# Mutating a minibinder against YqeC

The target was the putative selenium-dependent hydroxylase accessory protein YqeC from Oscillospiraceae.

Target sequence: MVCFCRALSIQPGITTVIGSGGKSSLLFRLGRELPGMVILCTTTKIFPIGRTLCNPEEEEVRQALKRWGTVCIGTDSPNGKLGPPRQPISLLKELADYVIVEGDGAAGLPLKAHAPHEPVIPSECGQVIQVVGFSGIGQTVRDAAHRPERYAQLAGANLEDAVTPQMAAAVISREGLCGQVLINQVDEPSQQAEELASLLKVPAVMGSLKKGWTSCLF

Starting binder, 65 residues: FKWYKDVEDPMLKKSVKVIEKAVIESTKAGEFDEVLDFLKFQEEQLPEYKHMPELIEYVEKLKAQ

This is the structural model for those sequences.
Amino acid sequence: MVCFCRALSIQPGITTVIGSGGKSSLLFRLGRELPGMVILCTTTKIFPIGRTLCNPEEEEVRQALKRWGTVCIGTDSPNGKLGPPRQPISLLKELADYVIVEGDGAAGLPLKAHAPHEPVIPSECGQVIQVVGFSGIGQTVRDAAHRPERYAQLAGANLEDAVTPQMAAAVISREGLCGQVLINQVDEPSQQAEELASLLKVPAVMGSLKKGWTSCLF
Amino acid sequence: FKWYKDVEDPMLKKSVKVIEKAVIESTKAGEFDEVLDFLKFQEEQLPEYKHMPELIEYVEKLKAQ
Repeated sequence: MVCFCRALSIQPGITTVIGSGGKSSLLFRLGRELPGMVILCTTTKIFPIGRTLCNPEEEEVRQALKRWGTVCIGTDSPNGKLGPPRQPISLLKELADYVIVEGDGAAGLPLKAHAPHEPVIPSECGQVIQVVGFSGIGQTVRDAAHRPERYAQLAGANLEDAVTPQMAAAVISREGLCGQVLINQVDEPSQQAEELASLLKVPAVMGSLKKGWTSCLF
Repeated sequence: FKWYKDVEDPMLKKSVKVIEKAVIESTKAGEFDEVLDFLKFQEEQLPEYKHMPELIEYVEKLKAQ
């Protein structure tokens, strides 16, 4: 079985996913792979991921977990997206074996820098994983990065510079927000993806959530 | 539209209703590309919901305006 959950060493309890370039795909993939009951949710705003309950009561969550194994939950928010669930994180941790949380907003871009109010990581969180979209390597900062001016500043680059593995690693290291990185959107083996992974100071794996492969490094 | 009504399973119907609401409201707010990316993702997850092509067409039509 292809196991992103094993490659990323996902432990029971609360994991927060930040960054860009495939966070929702990772949440969905972990919800399929993890052994046990899984809650998917957000601390900000998220499109519903798969089988979803909006404004559920606790018993509805229990029934969905029993029936489906994995459920995305949240509350009403603008534009029909889901906001944070009404239940406190400590209750969610009791209801499911795993709670996987999207901790910042997605901009649809493969790379991002974080504003001061980002990410929103719940208390009791045991792991923070940052997703980085490899498709942004080789594109300009302006085209590939959410918050491109901040990205350029952290990278020591200009908006029109092509993003290199060194620049992406510098942004991740200078923000210092995560304990692990998934380099996603690596559709085929790539020397530049390996270079990016080697420059990071936290554990990193590469792969493609779309293609279902990873360079499993335990 | 209210295509979620074609779903027979009551629990799945609730879930699809949430998805349709997100598509309609985010599209009216002008978030066309984000919604289209979301729909491509959802189409793979919920093959039993047969109206994903119609939702995609709705978003593309409004984007073109």

The site centered on a target loop running from F47 to R51. Binder helix 1 lay across this loop, reaching from target R67 and W68 at one end to target N79 and G80 at the other. Binder helix 2 also met target F47 and P48, then continued to a target helix bearing S25 and F28. All structures and binding outcomes here were computed, not measured.

## Trial 1: V35L+L46M

Binder V35, in helix 2, rested against target F47, while L46, in the following loop, touched target R51. Were the binder to take on V35L+L46M, the predicted result would be little change in binding, so the starting design was retained. L35 kept the contact with target F47, and M46 shifted to target G50. Both positions appeared to tolerate another hydrophobic side chain.

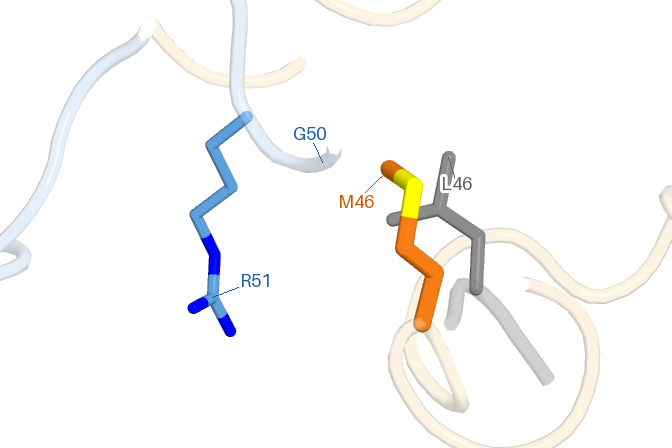
L46M beside target G50 and R51, with the old side chain gray, the new one orange and target residues blue. Throughout, dashed lines are the polar contacts of just the one model drawn; a bond that most other predictions lack is treated as absent in the text.

## Trial 2: T27S+Q42I

Binder T27, in helix 1, had no lasting target contact, and Q42, in helix 2, hydrogen-bonded to the backbone of target P48 and G50. The computed effect of T27S+Q42I on binding was favorable, making this the best design so far. I42 gave up those hydrogen bonds and settled against target F28, while S27 stayed off the interface. Nonpolar contact with the aromatic ring may have outweighed the lost bonds, although neither mutation was tested alone.

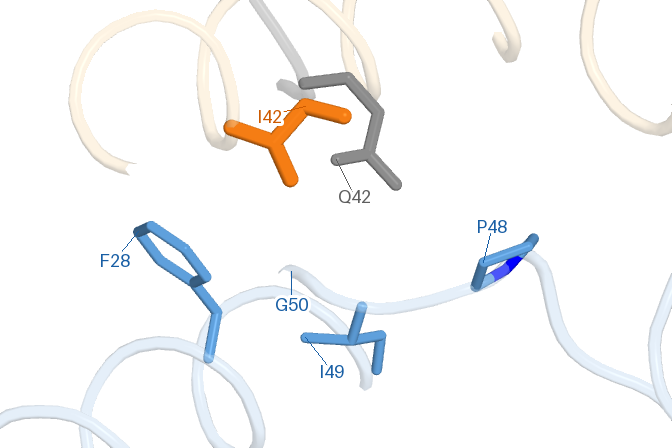
Q42I with target F28, P48, I49 and G50.

## Trial 3: L12S+E34R

Binder L12, in helix 1, grazed target R51 and W68, and E34, in helix 2, lay against target F47. L12S+E34R was expected to weaken binding greatly and was dropped. The variant could not be placed reliably on the target, leaving its contacts unknown. Arginine may have been repelled by nearby target K81, or serine may have destabilized helix 1.

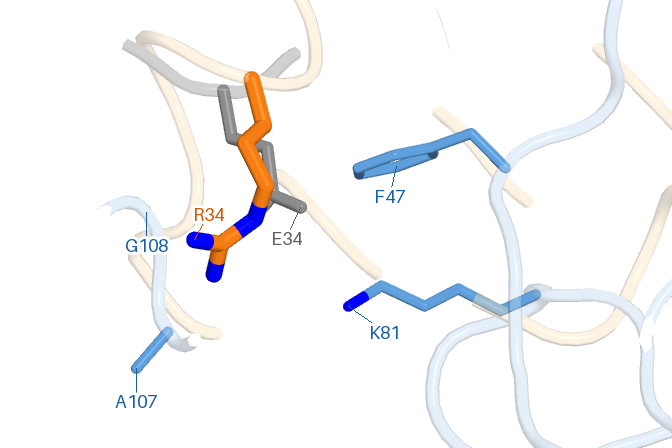
E34R laid onto the earlier design's pose, with target F47, K81, A107 and G108.

## Trial 4: K21H+S26W

Binder helix 1 was altered by K21H+S26W. K21 had formed a salt bridge with target D76 and touched G80; binder S26 had touched target F47 and hydrogen-bonded to the backbone of N79. The modelled grip loosened, and the pair was discarded.

H21 only brushed target S77 and G80. W26 met target F47 and K81 but lacked the bonds to N79. Binder E31 also lost its salt bridge with target K81, and binder E25 its hydrogen bond to target G80. Tryptophan was plausibly too bulky for a close approach to this loop, though histidine may have contributed.

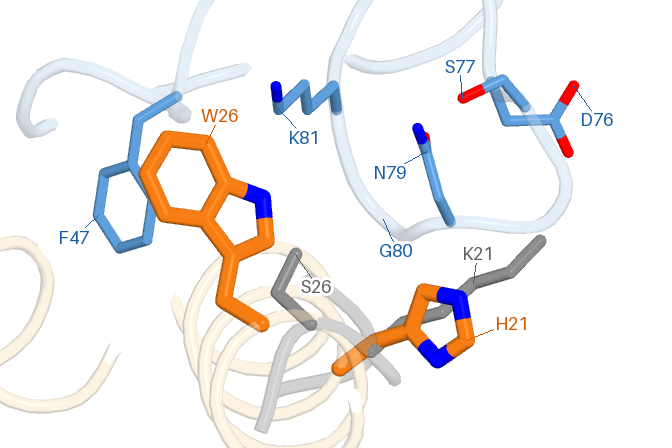
S26W and K21H with target F47, D76, S77, N79, G80 and K81.

## Trial 5: K21L+F38M

Binder K21 paired with target D76, and F38, in helix 2, covered target F47 and P48. With K21L+F38M, the binder would be predicted to bind about as well as before, and neither mutation was kept. L21 lost the salt bridge, M38 touched target S24 and F47, and binder E25 again lost its bond to target G80. Those polar links therefore seemed dispensable, which pointed toward S26W as the likelier problem in trial 4.

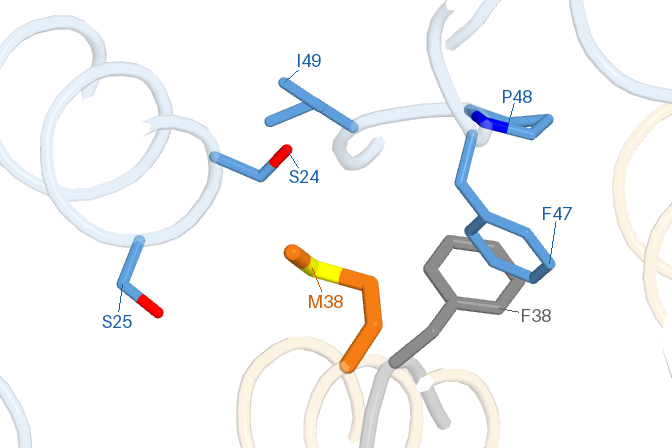
F38M with target S24, S25, F47, P48 and I49.

## Trial 6: L12F+I19K

In helix 1, binder L12 lightly touched target R51 and W68, and I19 sat against target P48. The predicted effect of L12F+I19K was strongly unfavorable, and the pair was rejected. No dependable bound structure emerged. Lysine may have forced a charge into a nonpolar contact, but crowding by the larger F12 could not be excluded.

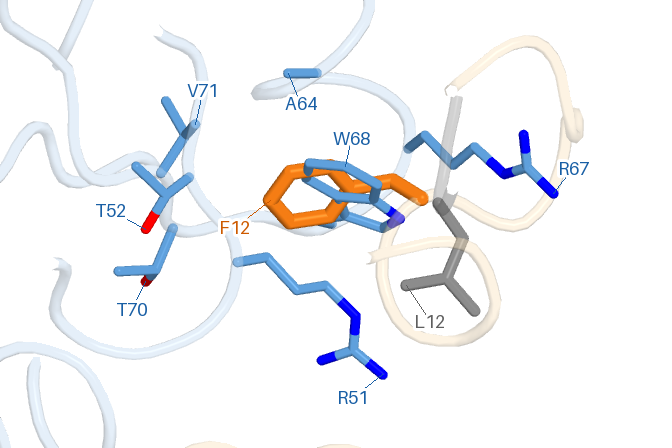
L12F laid onto the earlier design's pose, with target residues including R51, A64, R67 and W68.

## Trial 7: L12Q

Binder L12, at the fringe of target R51 and W68, was next changed alone. L12Q was expected to leave binding essentially as it was and was not adopted. Q12 grazed only target W68, while binder S15 and L46 stopped packing against target R51. Leucine was apparently not required, which raised suspicion of E34R and I19K without clearing serine or phenylalanine at position 12.

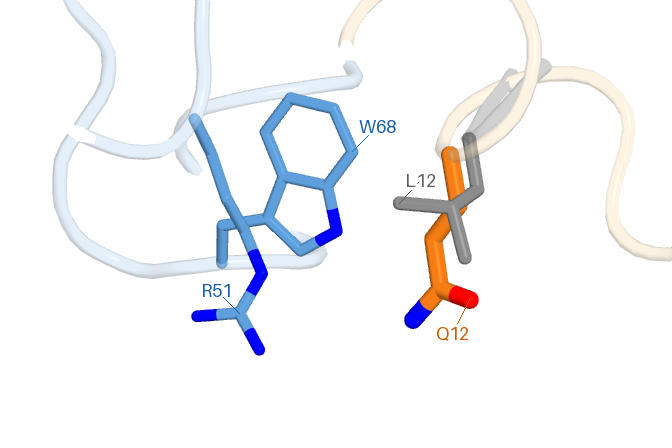
L12Q with target R51 and W68.

## Trial 8: A22V+Q45F

The binder was altered by A22V+Q45F. A22, in helix 1, had touched target P48; binder Q45, in helix 2, had touched target F28 and made a backbone hydrogen bond to R51. The computed grip stayed much the same, and the pair was set aside. V22 reached target F47, P48, G80 and K81, while F45 met target F28 and G50 without the hydrogen bond. Broader packing brought no evident net benefit.

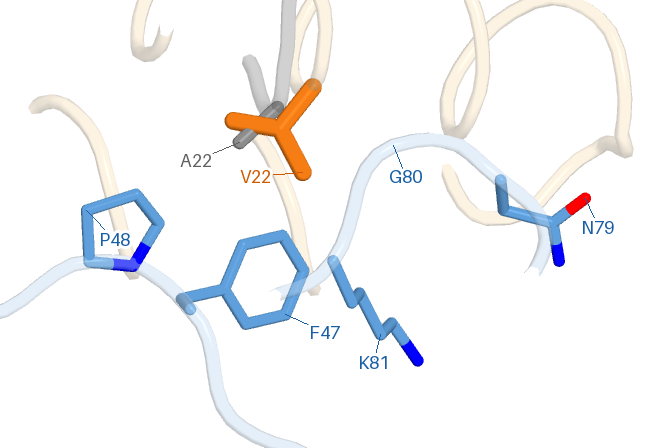
A22V with target F47, P48, N79, G80 and K81.

## Trial 9: M11I

Binder M11, early in helix 1, stretched across target Q63, A64, R67 and W68. Were the binder to carry M11I, predicted binding would hardly change, so methionine stayed. The shorter, branched isoleucine touched only target W68, suggesting that wider coverage of that target helix mattered little.

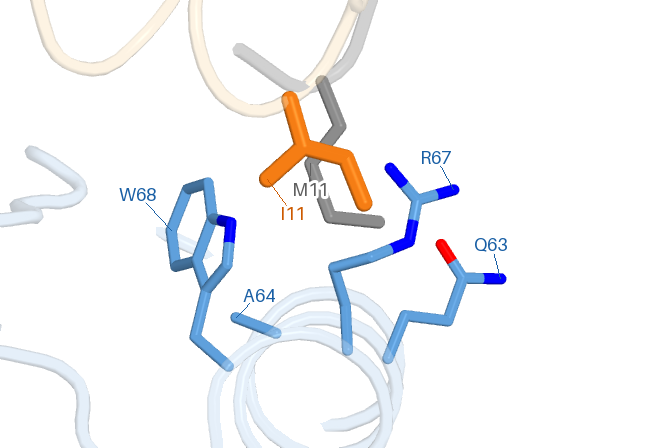
M11I with target Q63, A64, R67 and W68.

## Trial 10: F41M

Binder F41, in helix 2, lay against target S25 and F28. The modelled effect of F41M was favorable, and it joined T27S+Q42I in the best design so far. M41 kept both partners, while target R51 traded contact with binder L46 for binder L12. The contacts did not clearly explain the gain; flexible methionine may have fitted beside target F28 more easily than a rigid ring.

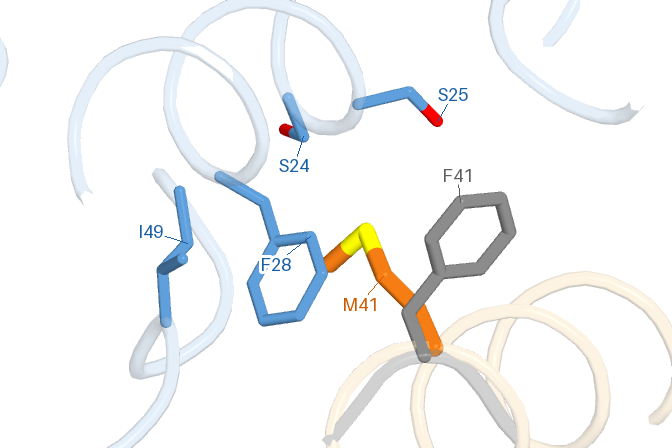
F41M with target S24, S25, F28 and I49.

## Trial 11: E25P+A29I

Late in helix 1, binder E25 touched target N79 and hydrogen-bonded to the backbone of G80, while binder A29 skimmed target N79. E25P+A29I was expected to weaken binding and was dropped. Neither new residue held a target contact, and binder K21 and A22 lost touch with target G80. Because losing the hydrogen bond had been tolerated in trial 5, helix distortion by proline seemed a likelier cause, with A29I's share unresolved.

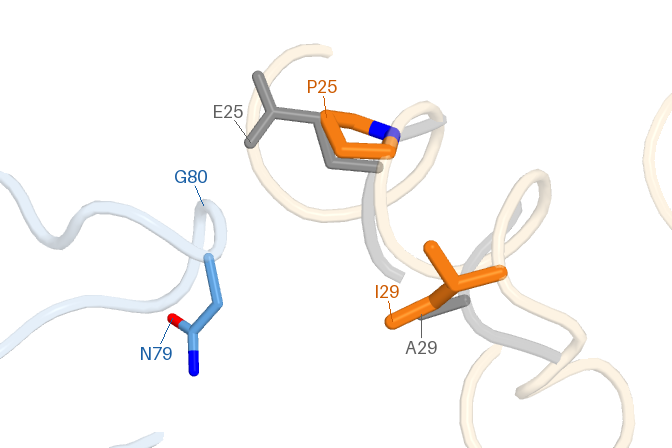
E25P and A29I with target N79 and G80.

## Trial 12: D9R+L12I

The binder was changed by D9R+L12I. D9, in the loop before helix 1, had formed a salt bridge with target R67, and L12 had rested on target R51 and W68. The predicted grip loosened, so both were reverted. R9 found no stable partner, I12 kept only target W68, and binder M41 and I42 both lost target F28. Charge repulsion from target R67 was a reasonable explanation, though the isoleucine may also have disturbed the fit.

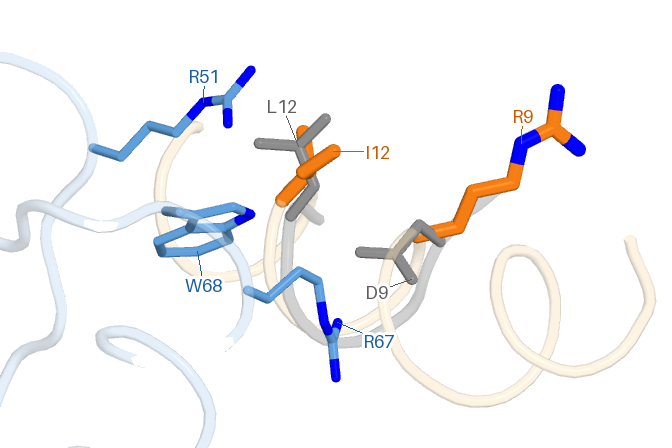
L12I and D9R with target R51, R67 and W68.

## Trial 13: E25Q+E44K

Binder E25 engaged target N79 and G80, and E44, in helix 2, formed a salt bridge with target R32. Taking on E25Q+E44K would leave computed binding about level, and the pair was not retained. Q25 preserved the hydrogen bond to target G80, which evidently needed no charge. K44 left the interface and binder E48 lost its salt bridge with target R51, suggesting that neither ion pair was essential.

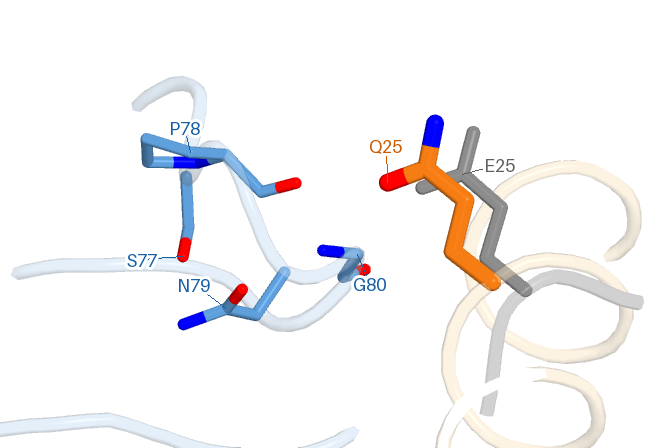
E25Q with target S77, P78, N79 and G80.

## Trial 14: W3F

Binder W3, in the N-terminal loop, made no persistent target contact. W3F was expected to leave binding much as it was, and tryptophan stayed. F3 was likewise away from the target, which probably explained the indifference despite small contact shifts elsewhere.

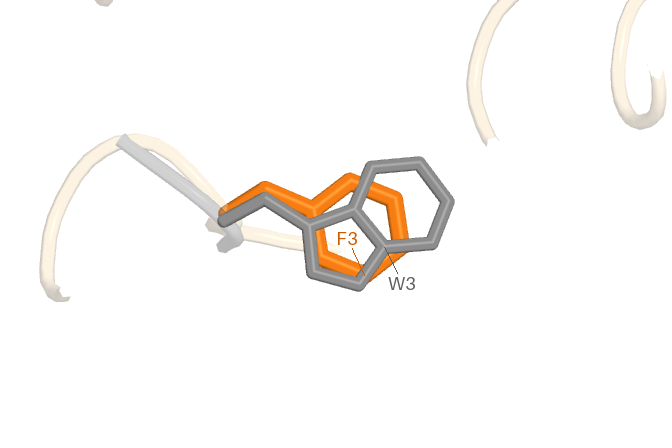
W3F, with no target residue close enough to be drawn.

## Trial 15: E34D+E44D

Binder E34 lay against target F47, and binder E44 paired with target R32. The predicted effect of E34D+E44D was favorable, and both were kept. D34 still touched target F47, whereas D44 lost the salt bridge. Binder S15 gained a hydrogen bond to the backbone of target G50, and binder L46 regained target R51. The shorter acids may have let the helices settle differently, but neither could be credited separately.

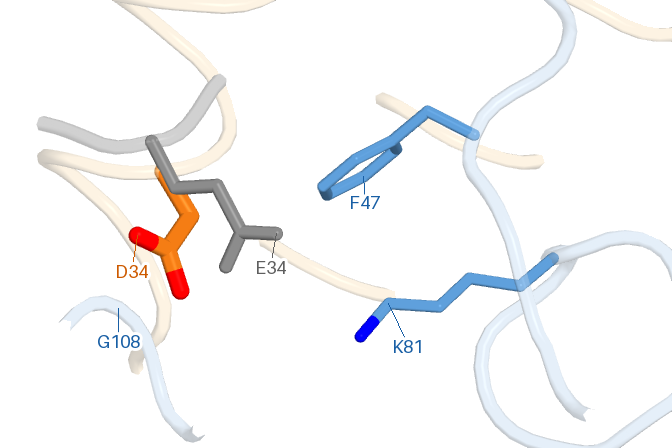
E34D with target F47, K81 and G108.

## The design with T27S+E34D+F41M+Q42I+E44D

This was the best design overall, with a confidently modelled interface and predicted binding far better than that of the starting design.

Final sequence: FKWYKDVEDPMLKKSVKVIEKAVIESSKAGEFDDVLDFLKMIEDQLPEYKHMPELIEYVEKLKAQ

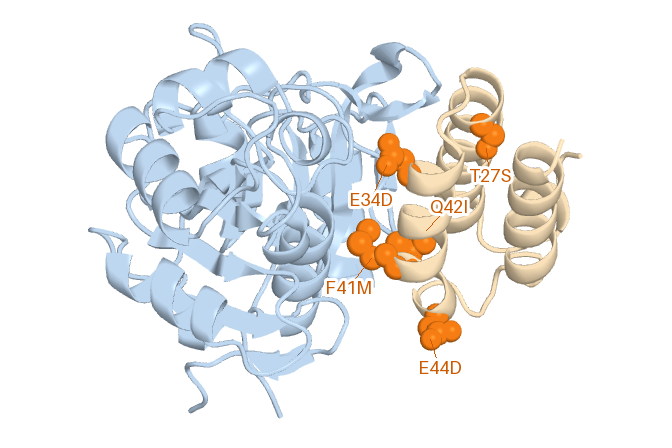
The whole final complex, with the target pale blue, the binder pale orange and side chains that differ from the start as orange spheres.

## What the predictions favored

The predictions favored a nonpolar center, with binder V18, I19, A22, V35 and F38 covering target F47 and P48. Beside target F28 they preferred methionine at binder position 41, the only gain traced to a single mutation, and isoleucine at 42 in company with T27S. Small polar binder residues S15 and S26 supplied hydrogen bonds to the target backbone. Acidic side chains suited binder position 9, facing target R67, and positions 31 and 34, near target K81.

Binder positions 11, 22, 35, 38 and 46 accepted other hydrophobic residues, and the salt bridges from 21 and 44 appeared optional. The changes to avoid, each inferred from a paired trial, were positive charge at binder positions 9, 19 or 34, proline at 25 and a bulky ring at 26.